Biochemist: This site on the DUF503 domain-containing protein from an Acidobacteriota bacterium is largely helical, with lysine and arginine crowded around nonpolar side chains. How does a nanobody accommodate both charge and grease?

The target is: MIVAVALFEIHIPYAQSLKDKRMVVRSLRDRLRSRFDVAANEVALQDFHQRARLAVSFIVDGGASADGMLEKLRSFVESNTDATVVGWMSEKLDFDENAGL

The starting nanobody is: QVQLQESGGGLVQPGGSLRLSCIASGRISDDFVMGWFRQVPGKERTFVSGIDWDTGSAYYVNSVKGRFTISRDRAKNTVYLQMNSLKPEDTAVYYCAAFDDPLDKLYWGQGTQVTVSS

This is the structural model for those sequences.
Amino acid sequence: MIVAVALFEIHIPYAQSLKDKRMVVRSLRDRLRSRFDVAANEVALQDFHQRARLAVSFIVDGGASADGMLEKLRSFVESNTDATVVGWMSEKLDFDENAGL
Amino acid sequence: QVQLQESGGGLVQPGGSLRLSCIASGRISDDFVMGWFRQVPGKERTFVSGIDWDTGSAYYVNSVKGRFTISRDRAKNTVYLQMNSLKPEDTAVYYCAAFDDPLDKLYWGQGTQVTVSS
Repeated sequence: MIVAVALFEIHIPYAQSLKDKRMVVRSLRDRLRSRFDVAANEVALQDFHQRARLAVSFIVDGGASADGMLEKLRSFVESNTDATVVGWMSEKLDFDENAGL
Repeated sequence: QVQLQESGGGLVQPGGSLRLSCIASGRISDDFVMGWFRQVPGKERTFVSGIDWDTGSAYYVNSVKGRFTISRDRAKNTVYLQMNSLKPEDTAVYYCAAFDDPLDKLYWGQGTQVTVSS
């Protein structure tokens, strides 16, 4: 089985305060959780008015399924007209689900 | 617990105007940001405008800046969106949103349809 993580950064040029940014970031986080059933949180740059870093994570049965989900997640975030994606990276961790416990 | 009810949507011609209202029930504190999002069918809900409940400071996406004006009436627990110079691209369901910043919680209304057609 695969545990996948994506980390990405967004730019929100119209935000004028941390509260303004957090409203936009919260909307995106909640939609990621609801639409894709992933864990999602803001993880860095919390003190920047116009920048945020979010991470998402999920579990799937194989690497092809992980790549497909990562592509859907990136496409979803990039279709958000509230913010511009300025960076994206991901990792996959392979775990043996048949390992001794 | 916050409940939001939008009104004021409708059909207008390009260049027309509409005024949306959003009445909040429940406590809206000075730590809240109130705002409007919109959604075209088959697309993602996107931010339009927000207003700091305490200071009245407003902010807008570039595509509506200069055409839309957000305001609030603290005594009536109401947020308004004055939409002028409407374009067909403004056609969407408009959702009122309330963000409780200390609780990190976002509340939504059920939406009001705005249709701009030639």

Structural biologist: All the structures and outcomes here are computed predictions, untested by experiment. Numbering runs sequentially along each chain, without an antibody scheme. Each variant is made from, and compared with, the best binder so far, the incumbent.

Biochemist: What happens with Y59R and L106I?

Structural biologist: Tyr59 in CDR2 rests against target Gln16 and Asp20, and Leu106 in CDR3 against target Met23, Arg26 and Ser27. Predicted binding is much weaker, and no reliable complex emerges. Arginine may suit this basic surface poorly, but the two effects cannot be separated.

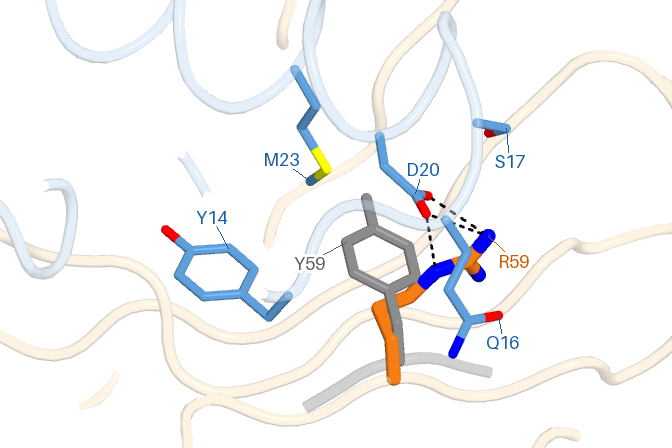
Y59R near target Gln16 and Asp20, with the old side chain gray, the new one orange and target residues blue. In every panel, a dashed line is a polar contact in that particular model; the discussion ignores those that don't recur across predictions.

Biochemist: And D101Q with L106F?

Structural biologist: Asp101 in CDR3 touches target Lys19 and forms a salt bridge with Arg22, while the binder's Leu106 lies along the same helix. The calculation strongly disfavors the pair and cannot place the binder confidently. Losing the charge, adding a bulky ring, or both could be responsible.

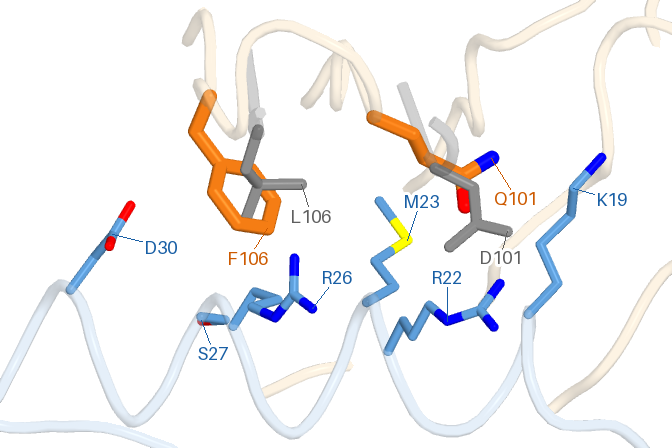
D101Q and L106F beside target Lys19, Arg22, Met23, Arg26 and Ser27.

Biochemist: What about G35N with L106I?

Structural biologist: Gly35 in CDR1 only grazes target Met23, which binder Leu106 also contacts. Predicted binding is greatly reduced, with no dependable pose. There may be little room for a side chain at position 35, though this pair cannot establish that.

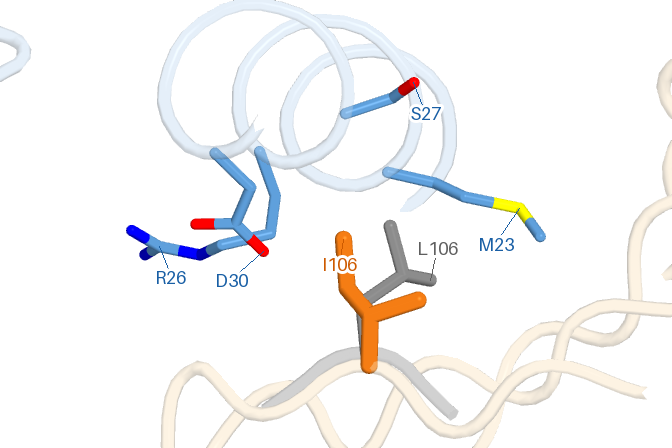
L106I, overlaid on the earlier design's pose, near target Met23, Arg26 and Ser27.

Biochemist: How do D30G and S57H fare?

Structural biologist: Asp30 in CDR1 hardly reaches target Lys19, and Ser57 in CDR2 just brushes target Gln16. Predicted binding is improved, and this variant becomes the incumbent. Gly30 makes a backbone hydrogen bond to target Lys19. His57 hydrogen-bonds to target Asp20 and lies against Gln16, a contact that binder Tyr59 gives up. Glycine's flexibility and histidine's longer reach could each help.

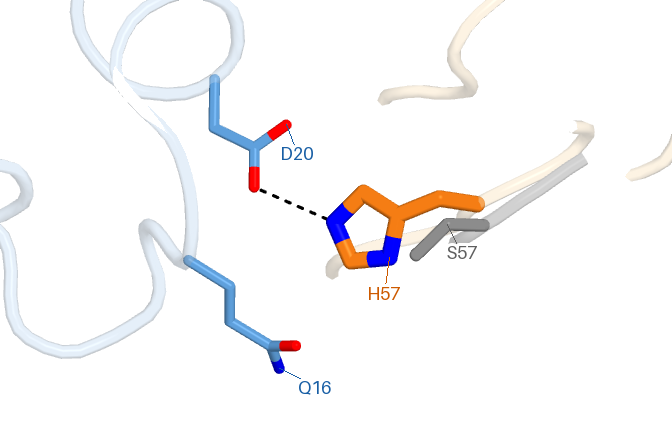
S57H with target Gln16 and Asp20.

Biochemist: What do D52S and F99G do?

Structural biologist: Asp52 in CDR2 pairs with the charge of target Lys19, and Phe99 in CDR3 covers target Arg22, Met23 and Arg26. The variant is heavily disfavored by the calculation and has no convincing placement. Removing both a salt bridge and a large nonpolar surface probably costs too much.

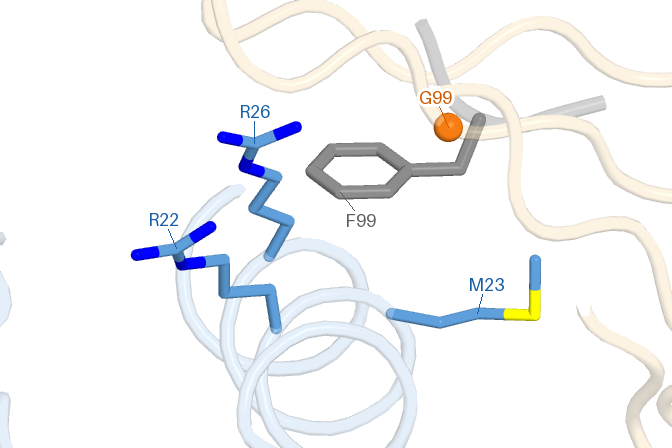
F99G opposite target Arg22, Met23 and Arg26.

Biochemist: And F99I alone?

Structural biologist: This replaces the same ring over target Arg22, Met23 and Arg26. Predicted binding is weaker. Ile99 keeps those partners, and binder Asp31 gains salt bridges to target Lys19 and Arg22, but binder Tyr59, Asp101 and Asp104 each lose some packing. Branching next to the backbone may fit awkwardly here.

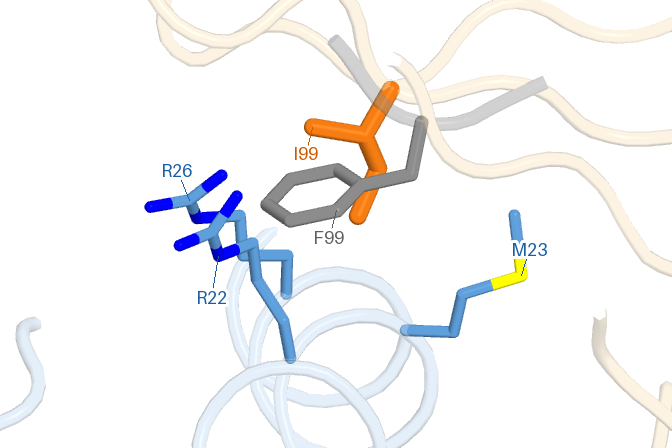
F99I beside target Arg22, Met23 and Arg26.

Biochemist: What about G35I with A97L?

Structural biologist: Gly35 and CDR3's Ala97 both sit at the fringe of target Met23. The result is far weaker predicted binding, without a trustworthy pose. Two enlarged side chains plausibly crowd the space that the methionine occupies.

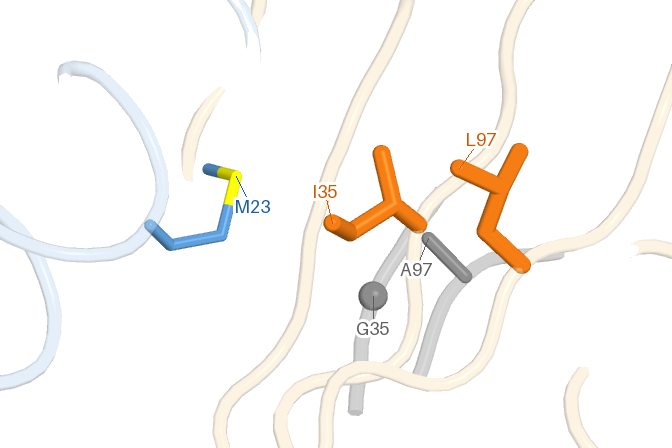
G35I and A97L around target Met23.

Biochemist: How does L106R compare?

Structural biologist: Leu106 leans on target Met23, Arg26 and Ser27. Its replacement sharply reduces predicted binding and leaves the arrangement uncertain. A positive charge beside target Arg26 is likely to be repelled, and arginine is a poor stand-in for compact nonpolar packing.

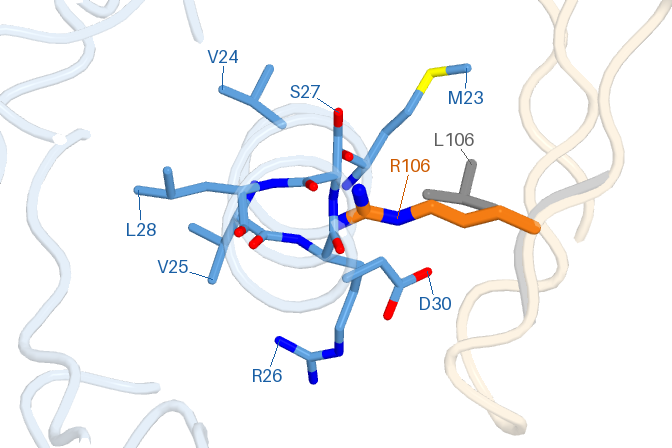
L106R, overlaid on the earlier design's pose, near target Met23, Arg26 and Ser27.

Biochemist: And Y59L?

Structural biologist: In the incumbent, Tyr59 contacts target Tyr14 and Asp20 and hydrogen-bonds to the latter's backbone. The calculation disfavors the substitution. Leu59 retains the packing but has no hydroxyl for that bond, and binder His57 switches its hydrogen bond from target Asp20 to Gln16. Those lost bonds to Asp20 probably matter.

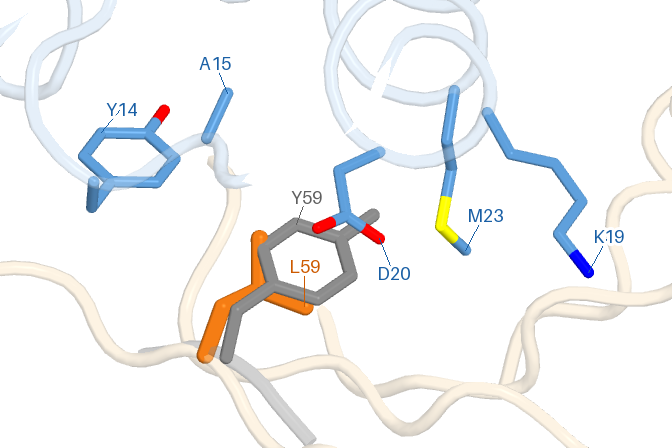
Y59L beside target Tyr14 and Asp20.

Biochemist: What comes of D31S with F99Y?

Structural biologist: Asp31 in CDR1 scarcely meets target Lys19, while binder Phe99 spans target Arg22, Met23 and Arg26. Predicted binding is essentially unchanged, so the incumbent stays. Ser31 remains peripheral and Tyr99 keeps the ring's contacts, suggesting that its hydroxyl adds little.

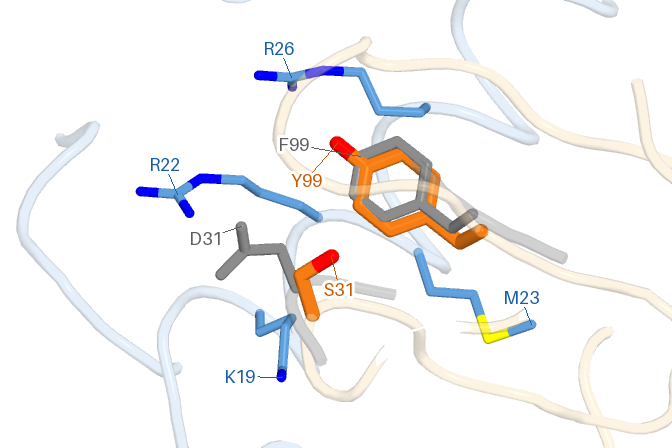
D31S and F99Y with target Lys19, Arg22, Met23 and Arg26.

Biochemist: What about A97Y?

Structural biologist: Ala97 makes only glancing contact with target Met23. Predicted binding is much weaker, and the binder has no reliable placement. The space around that small methyl group probably cannot take an aromatic ring.

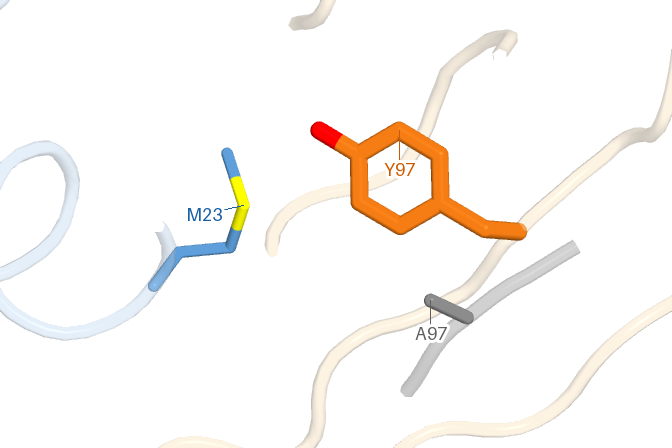
A97Y next to target Met23.

Biochemist: And F32Y with F99Y?

Structural biologist: Phe32 in CDR1 is marginal to target Lys19, and binder Phe99 covers target Arg22, Met23 and Arg26. This variant is neither clearly favored nor disfavored by the calculation, and it is not carried forward. Both tyrosines reproduce the old contacts, so their hydroxyls seem merely tolerated.

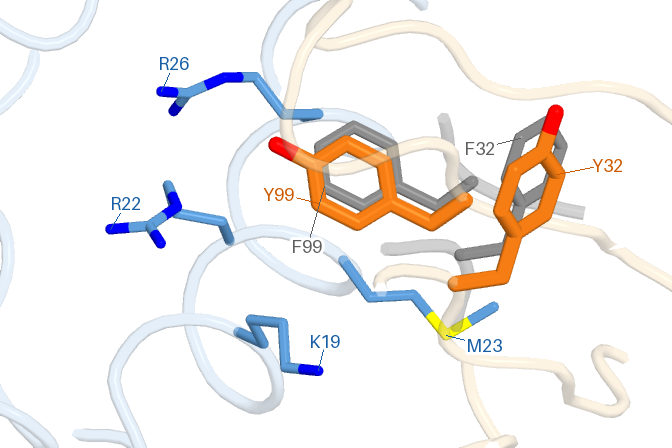
F32Y and F99Y with target Lys19, Arg22, Met23 and Arg26.

Biochemist: How does A97Q fare?

Structural biologist: It again replaces the alanine at the edge of target Met23. Predicted binding is greatly reduced. Gln97 presses against Met23 and hydrogen-bonds to target Ser27, but binder Leu106 leaves the methionine and picks up target Asp30. As with leucine and tyrosine here, extra bulk seems to disturb the fit, and a new hydrogen bond does not compensate.

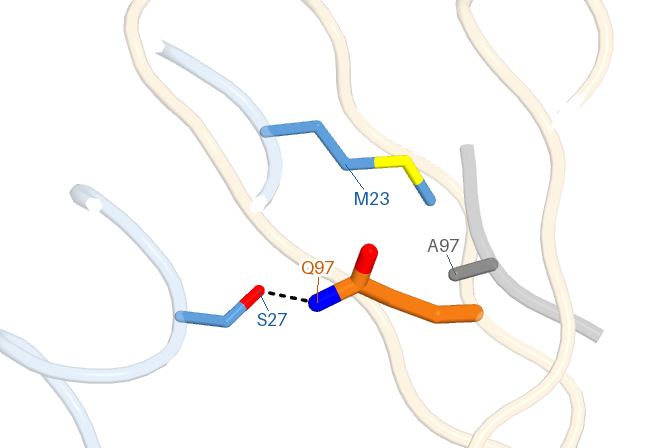
A97Q with target Met23 and Ser27.

Biochemist: What happens with F99L and L106I?

Structural biologist: Phe99 and Leu106 share target Met23 and Arg26, the former also touching Arg22 and the latter Ser27. The pair is favored by the calculation and becomes the incumbent. Leu99 keeps target Arg22 and Met23, while Ile106 keeps Arg26 and Ser27. Binder Phe47 now reaches target Met23, and binder Asp101 trades its contact with target Lys19 for a salt bridge and a backbone hydrogen bond to Arg26. Removing the ring may give that arginine access to the aspartate, though neither substitution is isolated. Isoleucine at 106 is evidently acceptable here, which casts suspicion on its earlier partners, Y59R and G35N.

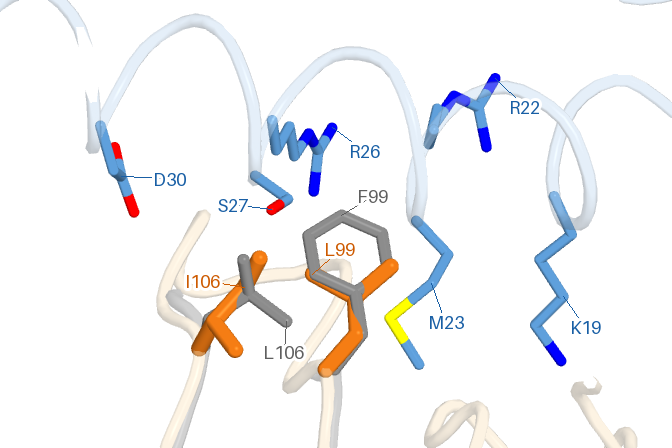
F99L and L106I along target Arg22, Met23, Arg26 and Ser27.

Biochemist: And V33Y with D104Y?

Structural biologist: Val33 in CDR1 sits against target Lys19 and Met23, and Asp104 in CDR3 forms salt bridges with target Arg26 and Arg29. Predicted binding is far weaker, with no settled pose. Lost charge pairing, crowding near the methionine, or both could explain it.

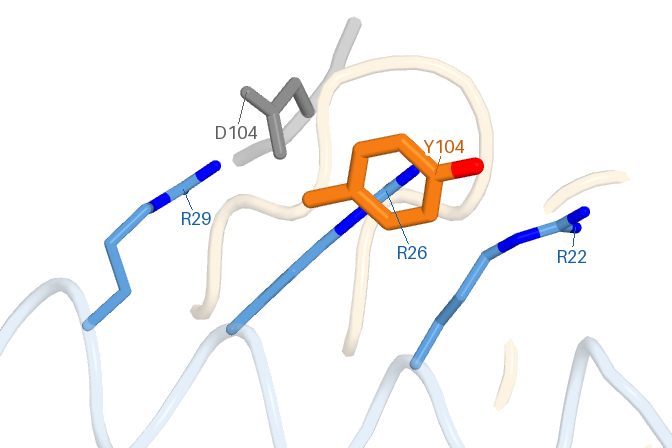
D104Y, overlaid on the earlier design's pose, near target Arg22, Arg26 and Arg29.

Biochemist: What do Y59D and L99I do?

Structural biologist: Tyr59 holds target Tyr14 and Asp20, and Leu99 meets target Arg22 and Met23. The calculation strongly disfavors this variant and finds no credible complex. An aspartate would lose the ring's packing and might repel target Asp20, while isoleucine at 99 is already disfavored relative to phenylalanine.

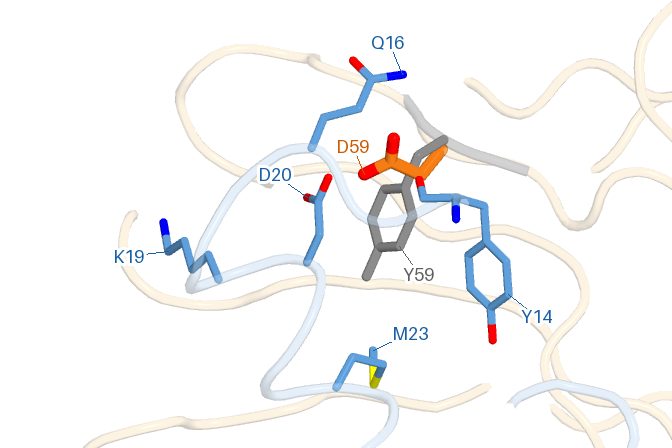
Y59D, overlaid on the earlier design's pose, near target Tyr14 and Asp20.

Biochemist: What about V33A with L99F?

Structural biologist: Val33 touches target Lys19 and Met23, and Leu99 target Arg22 and Met23. Here predicted binding is sharply reduced. Phe99 spreads over target Lys19, Arg22, Met23 and Arg26, but Ala33 keeps only Lys19. Binder Phe37 and Phe47 also lose the methionine, and binder Tyr59 loses its hydrogen bond. A looser enclosure of target Met23 is a likely cause, and either substitution may contribute.

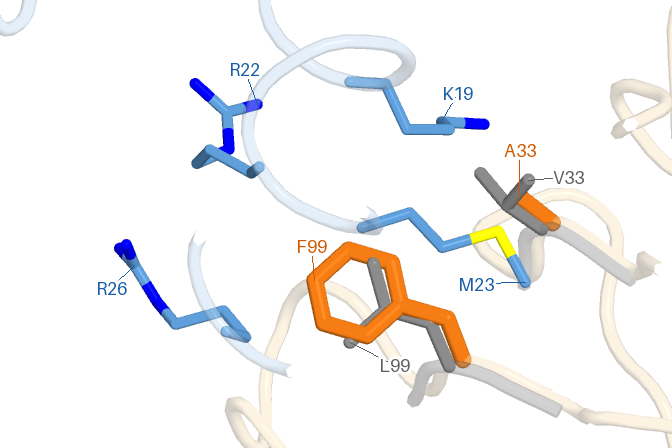
V33A and L99F with target Lys19, Arg22, Met23 and Arg26.

Biochemist: And L99M?

Structural biologist: Leu99 rests on target Arg22 and Met23. Predicted binding is stronger, making this the incumbent. Met99 has the same partners. Binder Thr46 gains contact with target Asn80 and binder Asp101 regains target Lys19, while binder Phe47 loses target Asp82. A flexible, unbranched chain may settle more easily, but the contacts do not clearly explain the gain.

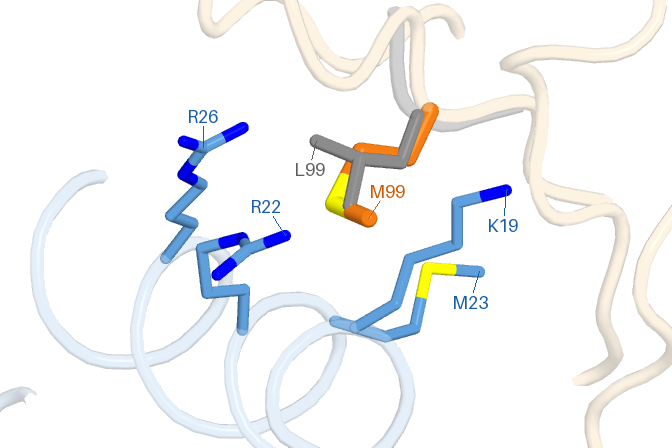
L99M beside target Arg22 and Met23.

Biochemist: Which design is best overall?

Structural biologist: That one, which carries D30G, S57H, F99M and L106I relative to the start. Its predicted binding is far stronger than the starting nanobody's, and its interface is modelled with confidence.

Its sequence is: QVQLQESGGGLVQPGGSLRLSCIASGRISGDFVMGWFRQVPGKERTFVSGIDWDTGHAYYVNSVKGRFTISRDRAKNTVYLQMNSLKPEDTAVYYCAAMDDPLDKIYWGQGTQVTVSS

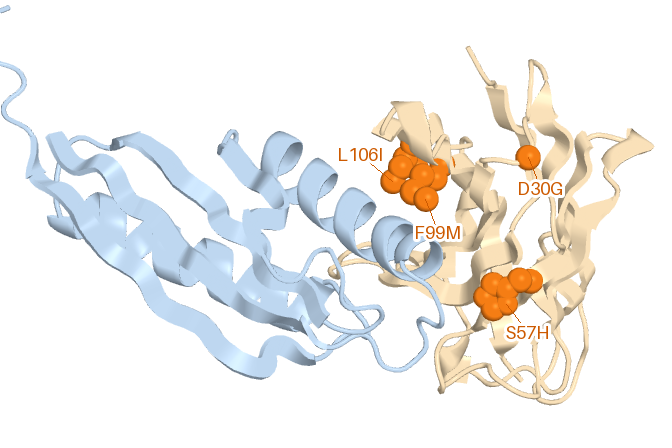
The whole final complex, with the target pale blue, the binder pale orange and the side chains that differ from the start as orange spheres.

Biochemist: So what does this target want from a binder?

Structural biologist: The predictions favor a close nonpolar enclosure of target Met23, built from binder Val33, Phe37, Phe47 and Met99, with Ile106 alongside on target Arg26 and Ser27. Methionine is preferred to leucine at 99, and positions 35 and 97 appear best kept small.

Around that core they favor acids facing the target's positive charges: binder Asp52 at Lys19, Asp101 at Arg22 and Arg26, Asp104 at Arg26 and Arg29, and the unvaried framework Glu44 at Arg31 and Arg35. Target Asp20 takes hydrogen bonds from binder His57 and Tyr59.

They disfavor bulk at 97, arginine at 106, isoleucine at 99 and loss of the tyrosine at 59. Variants that remove a salt-bridging aspartate also fare poorly, although each carries a second substitution that may share the blame.